Minibinder variants against Thermotogales FabZ

The target is FabZ from Thermotogales, a 3-hydroxyacyl-[acyl-carrier-protein] dehydratase of bacterial fatty acid synthesis. The site is a largely hydrophobic surface formed by the beginning of a helix, a neighboring strand and several proline-bearing loops. A 66-residue minibinder lies across it, mainly using its second and third helices.

Target sequence: MGGFEIDEVMDFLPHRYPFLMVDRVLEVEDGKYIKAMKNVTINEPHFLGHFPGFPIMPGVLIVEGMAQTAGLMLKEMGRKTMENPIPLLLGIDKARFKKPVRPGDTLIYEVNLVGERFGTYTVNGKALVDGKIAASATLIFGIRNAKELKEG

Starting binder sequence: GEVTWSDFDDLKNPEGRQWIKFYRRLFQIWLDFLRDDQGLSDEELRQHKQSFLRHALAVKAFFDSQ

Folding the sequences together gives this model.
């Protein structure tokens, strides 16, 4: 399947600077798999201040990028049954960090749907740099209607 | 001054409170990796924590605006 550029990513996700962690979607297999990417650059706000000579992207933000990538897949899937679905993170399990990610790296997020039970969705996420795993996690989501959230 | 986790105690948005809880726990796993696998000192870990918490304040502001 084709990918999304940043403008289309922003149409799917409500996240904005400095919270948005996905630059482009590279591949989508509806309801099964999504591949996305983020360029990691020195000018990002989480590098502000006190990293003289050793900037490392916080690992929790790598997991956030996996979650946003999963949200793109789940939102597209949920639009078949809802007008404006909002994926909501319900849990993070089995998080592992294997190597640091630094400015100059390109993060590749790969997310697979594992299953659905009673309106909750379990996905496996990986983040890779140069073909090697930097982080992985299992993420659990629910999906809610955006109109109900905005109205209270 | 330094940002601490207590600076997020007044976050009212339920989704934001859940986000902070998950990420506070996850952040400890991250600090352990930096210390054990990457050999960072206590001062380097403190600097990484401050950088993340300042970023997390911007995320809190996003949730507060919802």
């Amino acid at each position: 399947m084709g990918g999304f550029e940043i403008d289309e990513v922003m149409d799917f996700l409500p996240h904005r600077y400095p919270f948005l962690m996905v630059d482009r979607v590279l591949e989508v297999e509806d309801g099964k798999y999504i591949k996305a990417m983020k360029n990691v650059t020195i000018n990002e706000p989480h590098f502000l201040g006190h990293f003289p000579g050793f900037p490392i992207m916080p690992g929790v933000l790598i997991v956030e990028g996996m979650a946003q990538t999963a949200g793109l897949m789940l939102k597209e899937m949920g639009r078949k049954t809802m007008e404006n679905p909002i994926p909501l993170l319900l849990g993070i399990d089995k998080a592992r960090f294997k190597k640091p990610v630094r400015p100059g790296d390109t993060l590749i997020y790969e997310v697979n749907l594992v299953g659905e039970r009673f309106g909750t969705y379990t996905v496996n996420g990986k983040a890779l740099v140069d073909g090697k795993i930097a982080a992985s996690a299992t993420l659990i989501f629910g999906i809610r209607n955006a109109k109900e959230l905005k109205e209270g | 001054g330094e940002v601490t986790w207590s600076d997020f105690d007044d976050l009212k948005n339920p989704e934001g409170r859940q986000w902070i809880k998950f990420y506070r726990r996850l952040f400890q796993i991250w600090l352990d990796f930096l210390r054990d696998d990457q050999g960072l000192s206590d001062e380097e870990l403190r600097q990484h924590k401050q950088s993340f918490l300042r970023h997390a304040l911007a995320v809190k502001a996003f949730f507060d605006s919802q």

All structures here are computed models, and the outcomes drawn from them are predictions, not measurements. Each round applies one or more binder mutations to the incumbent, the best design up to that point.

Round 1 tests Leu34Lys, which is predicted to destabilize the complex severely. Binder Leu34, in helix 2, only grazes target Ile56, and the lysine variant cannot be placed reliably on the target. So slight a contact does not explain the loss. A charge may be costly beside this nonpolar patch, or the leucine may support the binder's own fold.

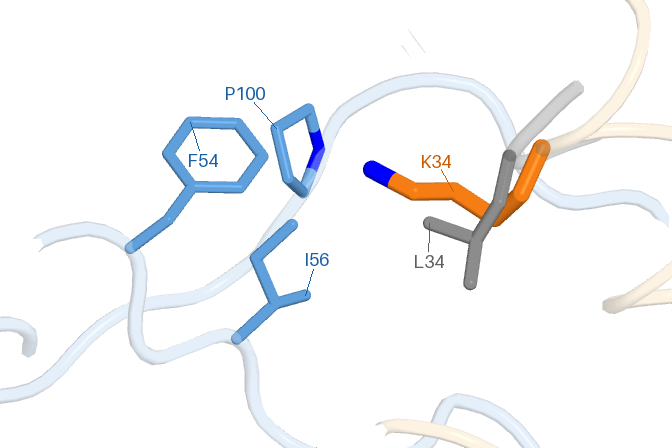
Leu34Lys overlaid on the incumbent's pose near target Phe54, Ile56 and Pro100, with the old side chain in gray, the new one in orange and target residues in blue. Only one of the repeated predictions is pictured each time, with dashes for its possible hydrogen bonds; the text counts only contacts that most of the models share.

In round 2, Phe33Ile + Phe63Tyr comes out far behind in the prediction. In the incumbent, Phe33 of helix 2 lies against the target loop from Phe97 to Pro100, and Phe63 of helix 3 touches target Phe19. The variant has no dependable binding geometry. Isoleucine may cover the loop less well than a flat ring does, and tyrosine adds a hydroxyl at a nonpolar contact, but the two effects cannot be separated.

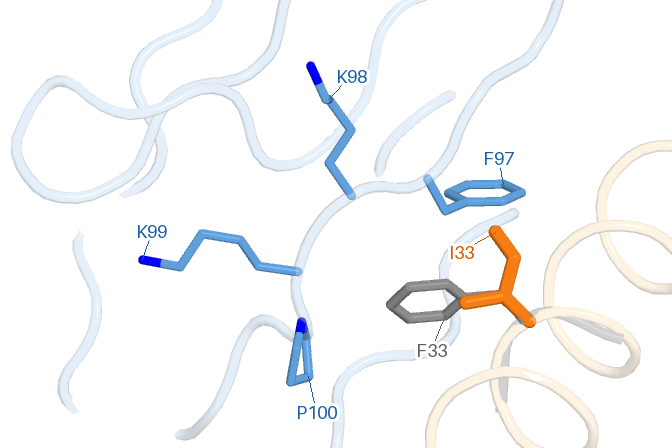
Phe33Ile overlaid on the incumbent's pose, with target Phe97, Lys98, Lys99 and Pro100.

Round 3 makes Phe52Trp, which is predicted to be neutral. Either ring at this helix 3 position rests on target Pro58, Val60 and Leu61, and binder Ser51 picks up a contact with target His50 in the variant. The larger ring apparently fits without adding anything useful, so the starting design remains the incumbent.

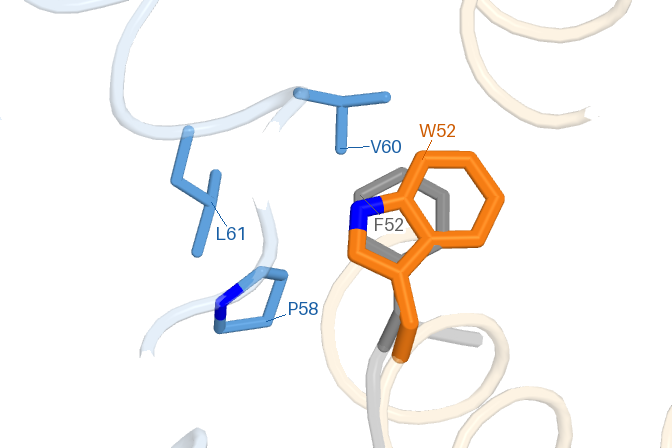
Phe52Trp with target Pro58, Val60 and Leu61.

Round 4, Trp19Tyr + His55Glu, underperforms badly in silico. Binder Trp19, in helix 2, contacts target Phe19 and hydrogen-bonds to target Glu64. Binder His55, in helix 3, sits among target Pro18, His46 and Leu61 and bonds to the Pro18 backbone. The variant's placement is uncertain, so the cause can only be inferred: tyrosine may not reproduce the reach of the indole, and a charged glutamate cannot donate a hydrogen bond to a backbone carbonyl.

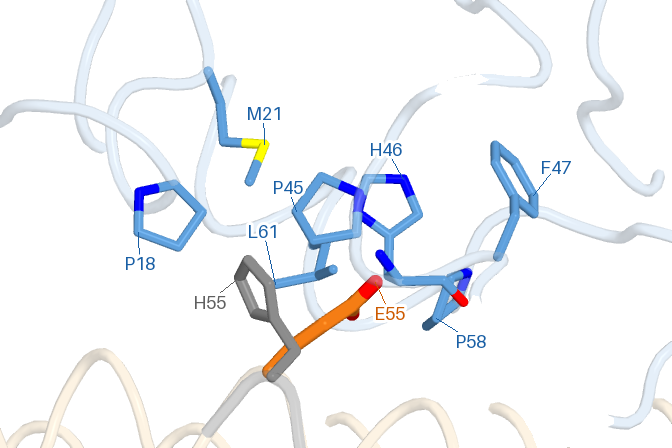
His55Glu overlaid on the incumbent's pose, among target residues including Pro18, Pro45, His46 and Leu61.

For Glu15Leu + His48Phe + His55Ser, in round 5, predicted affinity is much lower. The incumbent's Glu15 touches target Leu88, while its His48 meets target Phe51 and Ile56. No convincing complex emerges with the replacements. Serine is probably too short to fill the space that binder His55 occupies, although either of the other mutations could share the blame.

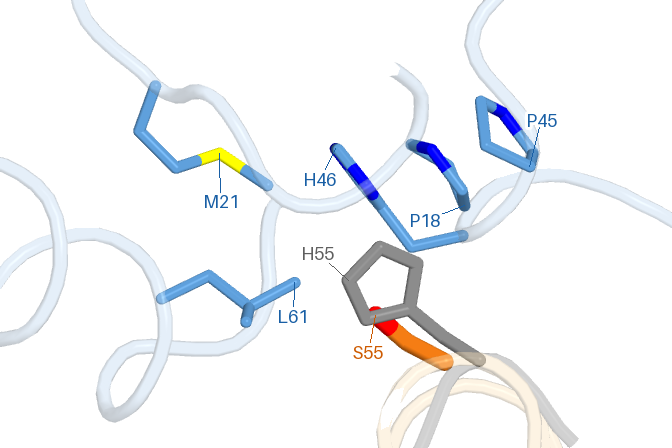
His55Ser overlaid on the incumbent's pose, with target Pro18, Met21, Pro45, His46 and Leu61.

Round 6 combines Tyr23Phe + Leu26Tyr + Leu40Arg and is predicted to be deleterious. Binder Tyr23 contacts target Val60 and Ile92 and hydrogen-bonds to target Glu64, which a phenylalanine side chain cannot do. Binder Leu26 sits against target Val60, Val63 and Phe97, where tyrosine may be too bulky. Leu40, in a binder loop, touches target Phe54, so arginine would bring a charge to a nonpolar contact. The model does not settle on a pose that could distinguish these possibilities.

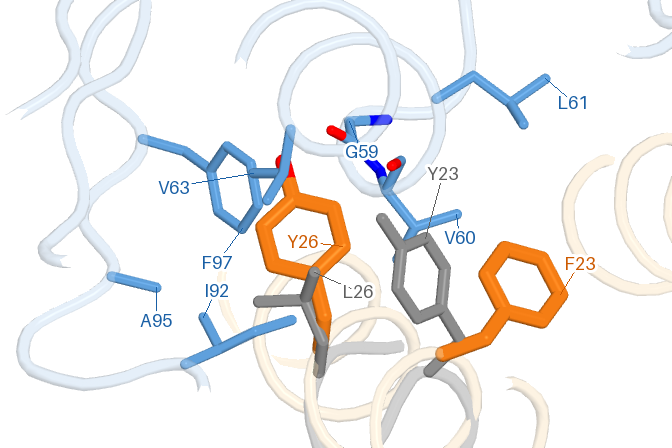
Leu26Tyr and Tyr23Phe overlaid on the incumbent's pose, near target Val60, Val63, Ile92 and Phe97.

With Ile29Met + Ser51Tyr + His55Asp, round 7 falls far behind in the prediction. The incumbent's Ile29 leans on target Phe97, and its small Ser51 bonds to the backbone of target His46. The variant's position on the target is again unreliable. Every replacement of binder His55 so far accompanies a large loss, which suggests that the histidine matters, though none tests it alone.

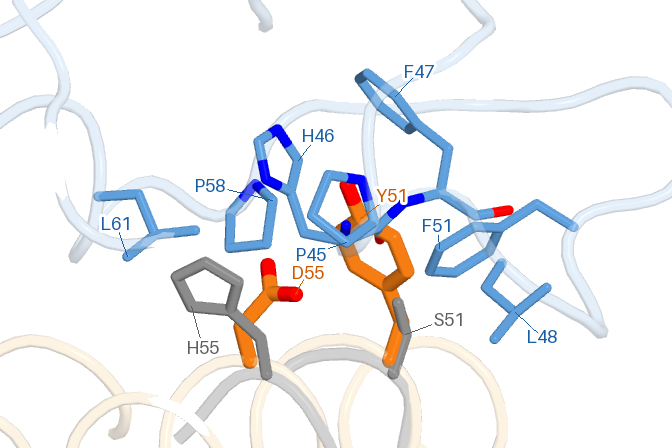
Ser51Tyr and His55Asp overlaid on the incumbent's pose, near target Pro45, His46, Leu48 and Leu61.

Round 8 tests Phe62Trp, which is predicted to stabilize the complex greatly. Near the end of helix 3, binder Phe62 reaches only target Phe19. Tryptophan keeps that contact and extends to target Pro14 and His15, so the broader ring probably helps by covering more of this loop. The same substitution is neutral at binder position 52, where it reaches no new partner. This variant becomes the incumbent.

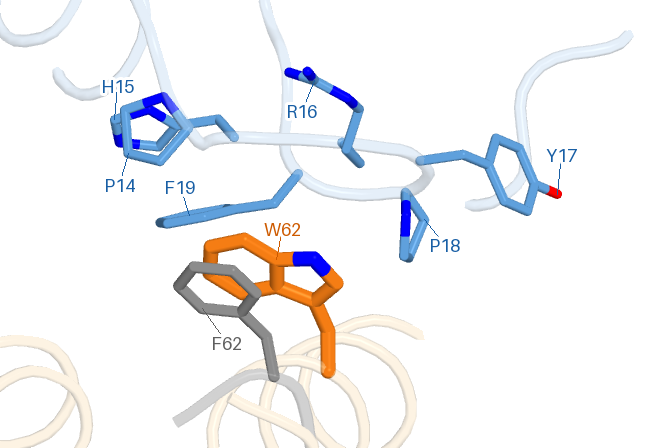
Phe62Trp with the target loop from Pro14 to Phe19.

In round 9, Trp30Glu + Glu44Gln + Ser51Ala outperforms the incumbent in silico. Binder Trp30 lies against target Ile56, Pro58, Gly59 and Phe97. Glutamate gives up Ile56 but hydrogen-bonds to the backbone of target Gly59 and Val60. These residues begin a helix, where free amide NH groups and the helix dipole generally suit a carboxylate.

Binder Gln44 brushes target Phe54, whereas Glu44 has no lasting contact. Binder Ala51 stays against target His50 but loses the serine's bonds to the backbone of target His46 and Leu48. Meanwhile, binder His55 gains hydrogen bonds to target His46, and binder Ala58 makes contact with target Pro18. Helix capping by Glu30 is a plausible source of the gain, but it is not isolated. All three mutations are carried forward.

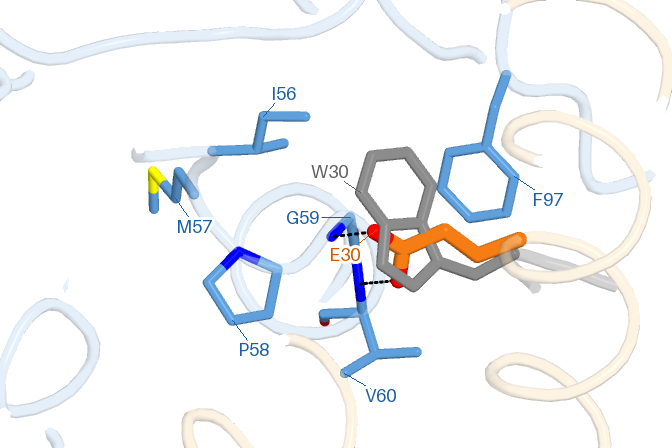
Trp30Glu with target Ile56 through Val60 and Phe97.

Round 10 makes Val59Tyr, and predicted affinity is lower. Like valine, tyrosine at this helix 3 position contacts target Phe19, and it adds a hydrogen bond to that residue's backbone. However, binder Arg25 loses its bond to the backbone of target Ile92, and binder His55 loses its bonds to target His46. The large ring may shift the binder enough to cost more than the new bond is worth, and Val59 stays.

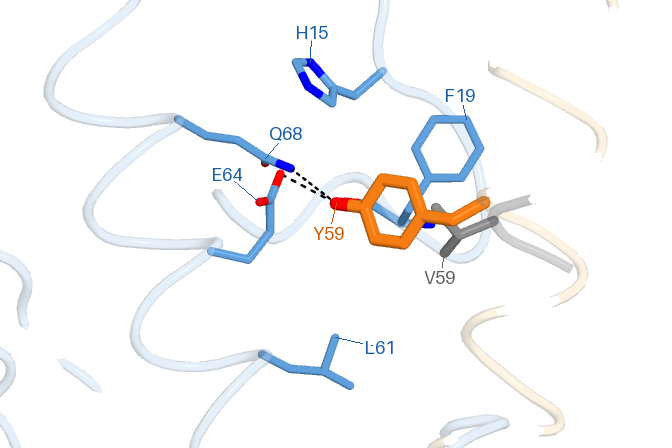
Val59Tyr with target His15, Phe19, Leu61, Glu64 and Gln68.

Phe52Thr, in round 11, is predicted to be beneficial. Where phenylalanine covers target Pro58, Val60 and Leu61, threonine touches only Pro58. Binder Tyr23 now reaches target Leu61, while both it and binder Trp19 lose their hydrogen bonds to target Glu64. These changes are mostly losses and do not readily explain the improvement, although a smaller residue might let the helices settle differently. Thr52 joins the incumbent.

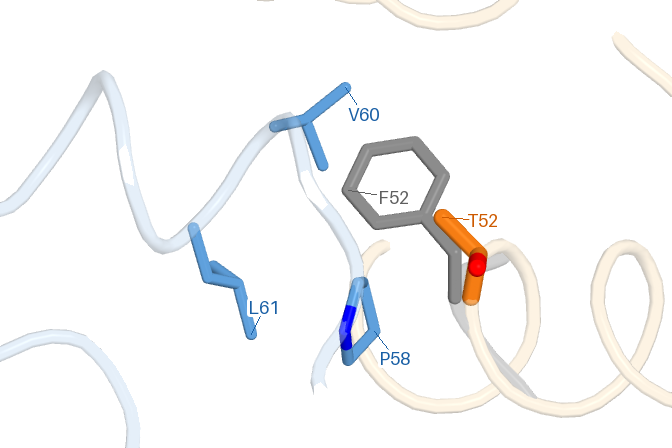
Phe52Thr with target Pro58, Val60 and Leu61.

Round 12, Gln47Arg, comes out about level in the prediction. Binder Gln47, in helix 3, rests against target Phe51, whereas arginine hydrogen-bonds to that residue's backbone. One modest interaction seems to substitute for another, and the incumbent keeps its glutamine.

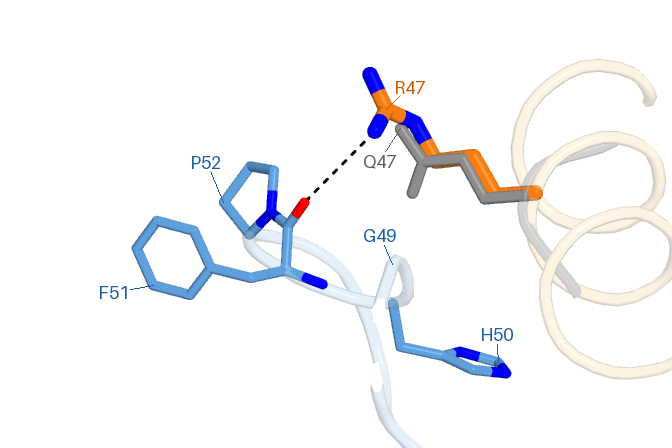
Gln47Arg with target Gly49, His50, Phe51 and Pro52.

Round 13 pairs Phe22Ile + Phe33Asp and underperforms in silico. Binder Phe22, in helix 2, spans the target strand from Leu89 to Ile92, but isoleucine touches only those two end residues. Binder Asp33 stays on target Phe97 and bonds to its backbone, yet lets go of Lys98, Lys99 and Pro100. Binder Gln18 also gains a bond to the backbone of target Leu90. The added polar contacts apparently fail to repay the lost aromatic packing, and neither mutation is kept.

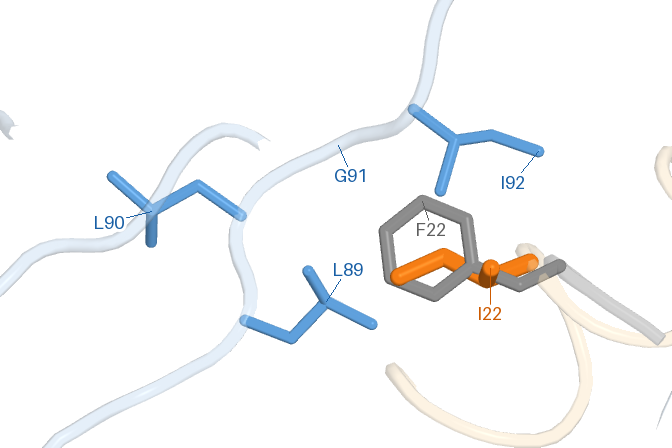
Phe22Ile with target Leu89, Leu90, Gly91 and Ile92.

In round 14, Ile29Ser + Phe33Gln is predicted to destabilize the complex. Both new side chains still touch target Phe97, but binder position 29 loses target Ala95, and position 33 again loses the target stretch from Lys98 to Pro100. Smaller, polar residues probably cover this loop less effectively. The incumbent is unchanged.

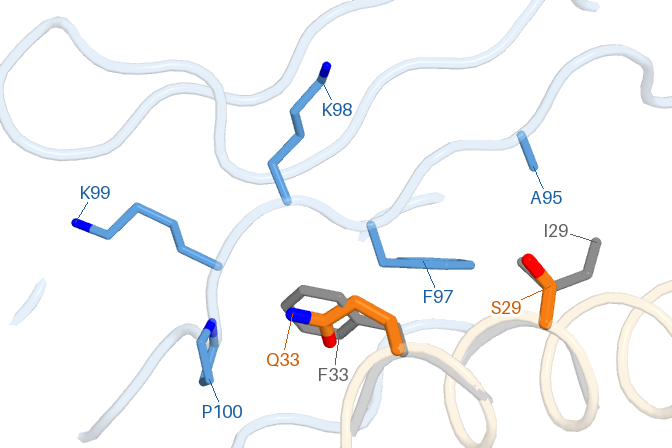
Phe33Gln and Ile29Ser with target Ala95 and Phe97 through Pro100.

Round 15 tests Leu26Phe + Phe33Leu, for which predicted affinity is far lower. The incumbent's Leu26 fits among target Val60, Val63 and Ile92, and the variant yields no trustworthy pose. Both replacements are hydrophobic, so shape is the likelier problem. A ring may crowd binder position 26, as is also possible in round 6, and leucine may be a poor substitute for the ring at position 33.

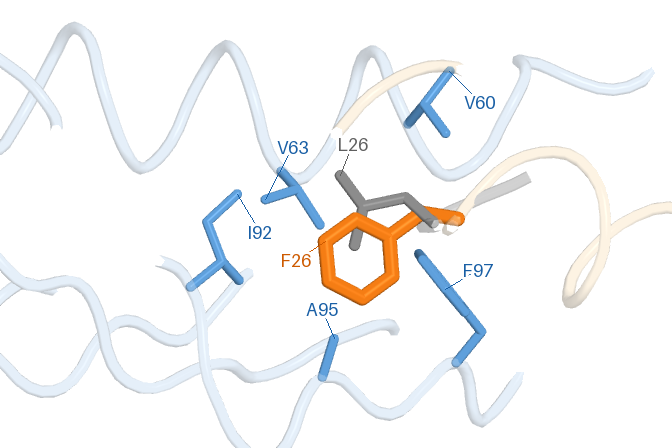
Leu26Phe with target Val60, Val63, Ile92, Ala95 and Phe97.

Val59Ala, in round 16, is predicted to be strongly deleterious. Alanine still touches target Phe19. Binder His55 loses contact with target Pro45, while binder Leu40 gains target Ile56 and binder Arg54 bonds to the backbone of target Leu48. These shifts hardly account for so large a drop. Since tyrosine also does worse here, the position may need the intermediate size of valine, which is retained.

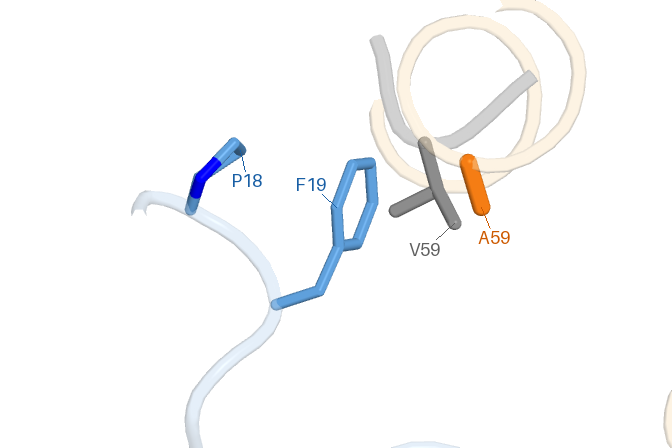
Val59Ala with target Pro18 and Phe19.

Round 17 combines Tyr23Ala + Ala58Met and comes out ahead in the prediction. Binder Tyr23, no longer bonded to target Glu64 since round 11, touches target Val60 and Leu61, and alanine keeps only Val60. Binder Trp19 now reaches Val60 as well and regains its bond to Glu64, perhaps using the vacated space. In helix 3, Ala58 only skims target Pro18, whereas methionine lies against target Tyr17, Pro18 and Pro45. Binder His55 also picks up a bond to target His46. Either mutation could drive the gain, and both are kept.

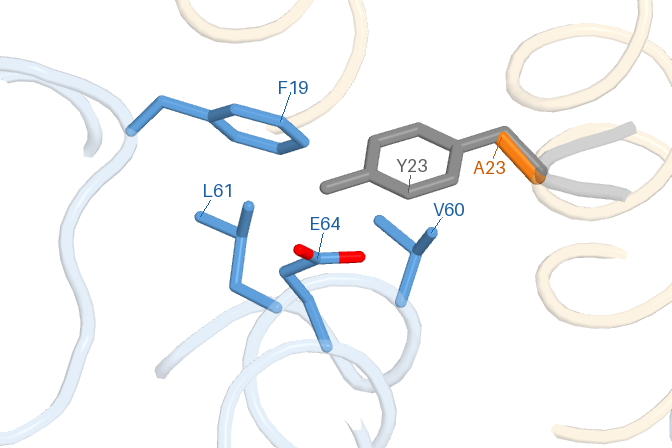
Tyr23Ala with target Phe19, Val60, Leu61 and Glu64.

The best design overall is the round 17 variant, which differs from the start by Tyr23Ala + Trp30Glu + Glu44Gln + Ser51Ala + Phe52Thr + Ala58Met + Phe62Trp. It far outperforms the starting design in silico, and its interface is modelled with confidence.

Final binder sequence: GEVTWSDFDDLKNPEGRQWIKFARRLFQIELDFLRDDQGLSDEQLRQHKQATLRHALMVKAWFDSQ

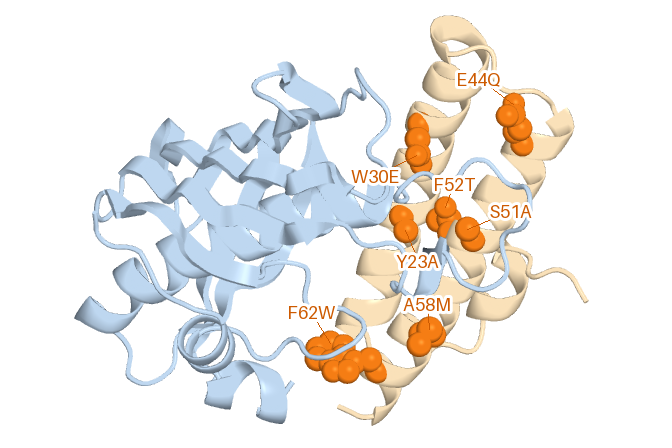
The whole final complex, with the target in pale blue, the binder in pale orange and the side chains that differ from the start as orange spheres.

Along binder helix 2, the predictions favor aromatic rings where the target offers a broad surface: Trp19 by target Phe19, Val60 and Glu64, Phe22 on the target strand, and Phe33 on the target loop from Phe97 to Pro100. Between them, the best designs keep aliphatic Leu26 and Ile29 and place Glu30 at the start of the target helix, against the Gly59 backbone. Alanine suffices at binder position 23, at least alongside Met58. These preferences all rest on combined mutations, so each is tentative.

Along binder helix 3, single mutations support a large tryptophan at position 62 and a medium-sized valine at 59, both by target Phe19, and a small threonine at 52, beside target Pro58. Combined mutations point to keeping binder His55, for packing and hydrogen bonds at target Pro18 and His46, with a long nonpolar side chain nearby at position 58. The predictions argue against lysine at binder position 34, rings at 26, smaller or polar replacements at 22 and 33, and new hydrogen bonds that come at the expense of established contacts.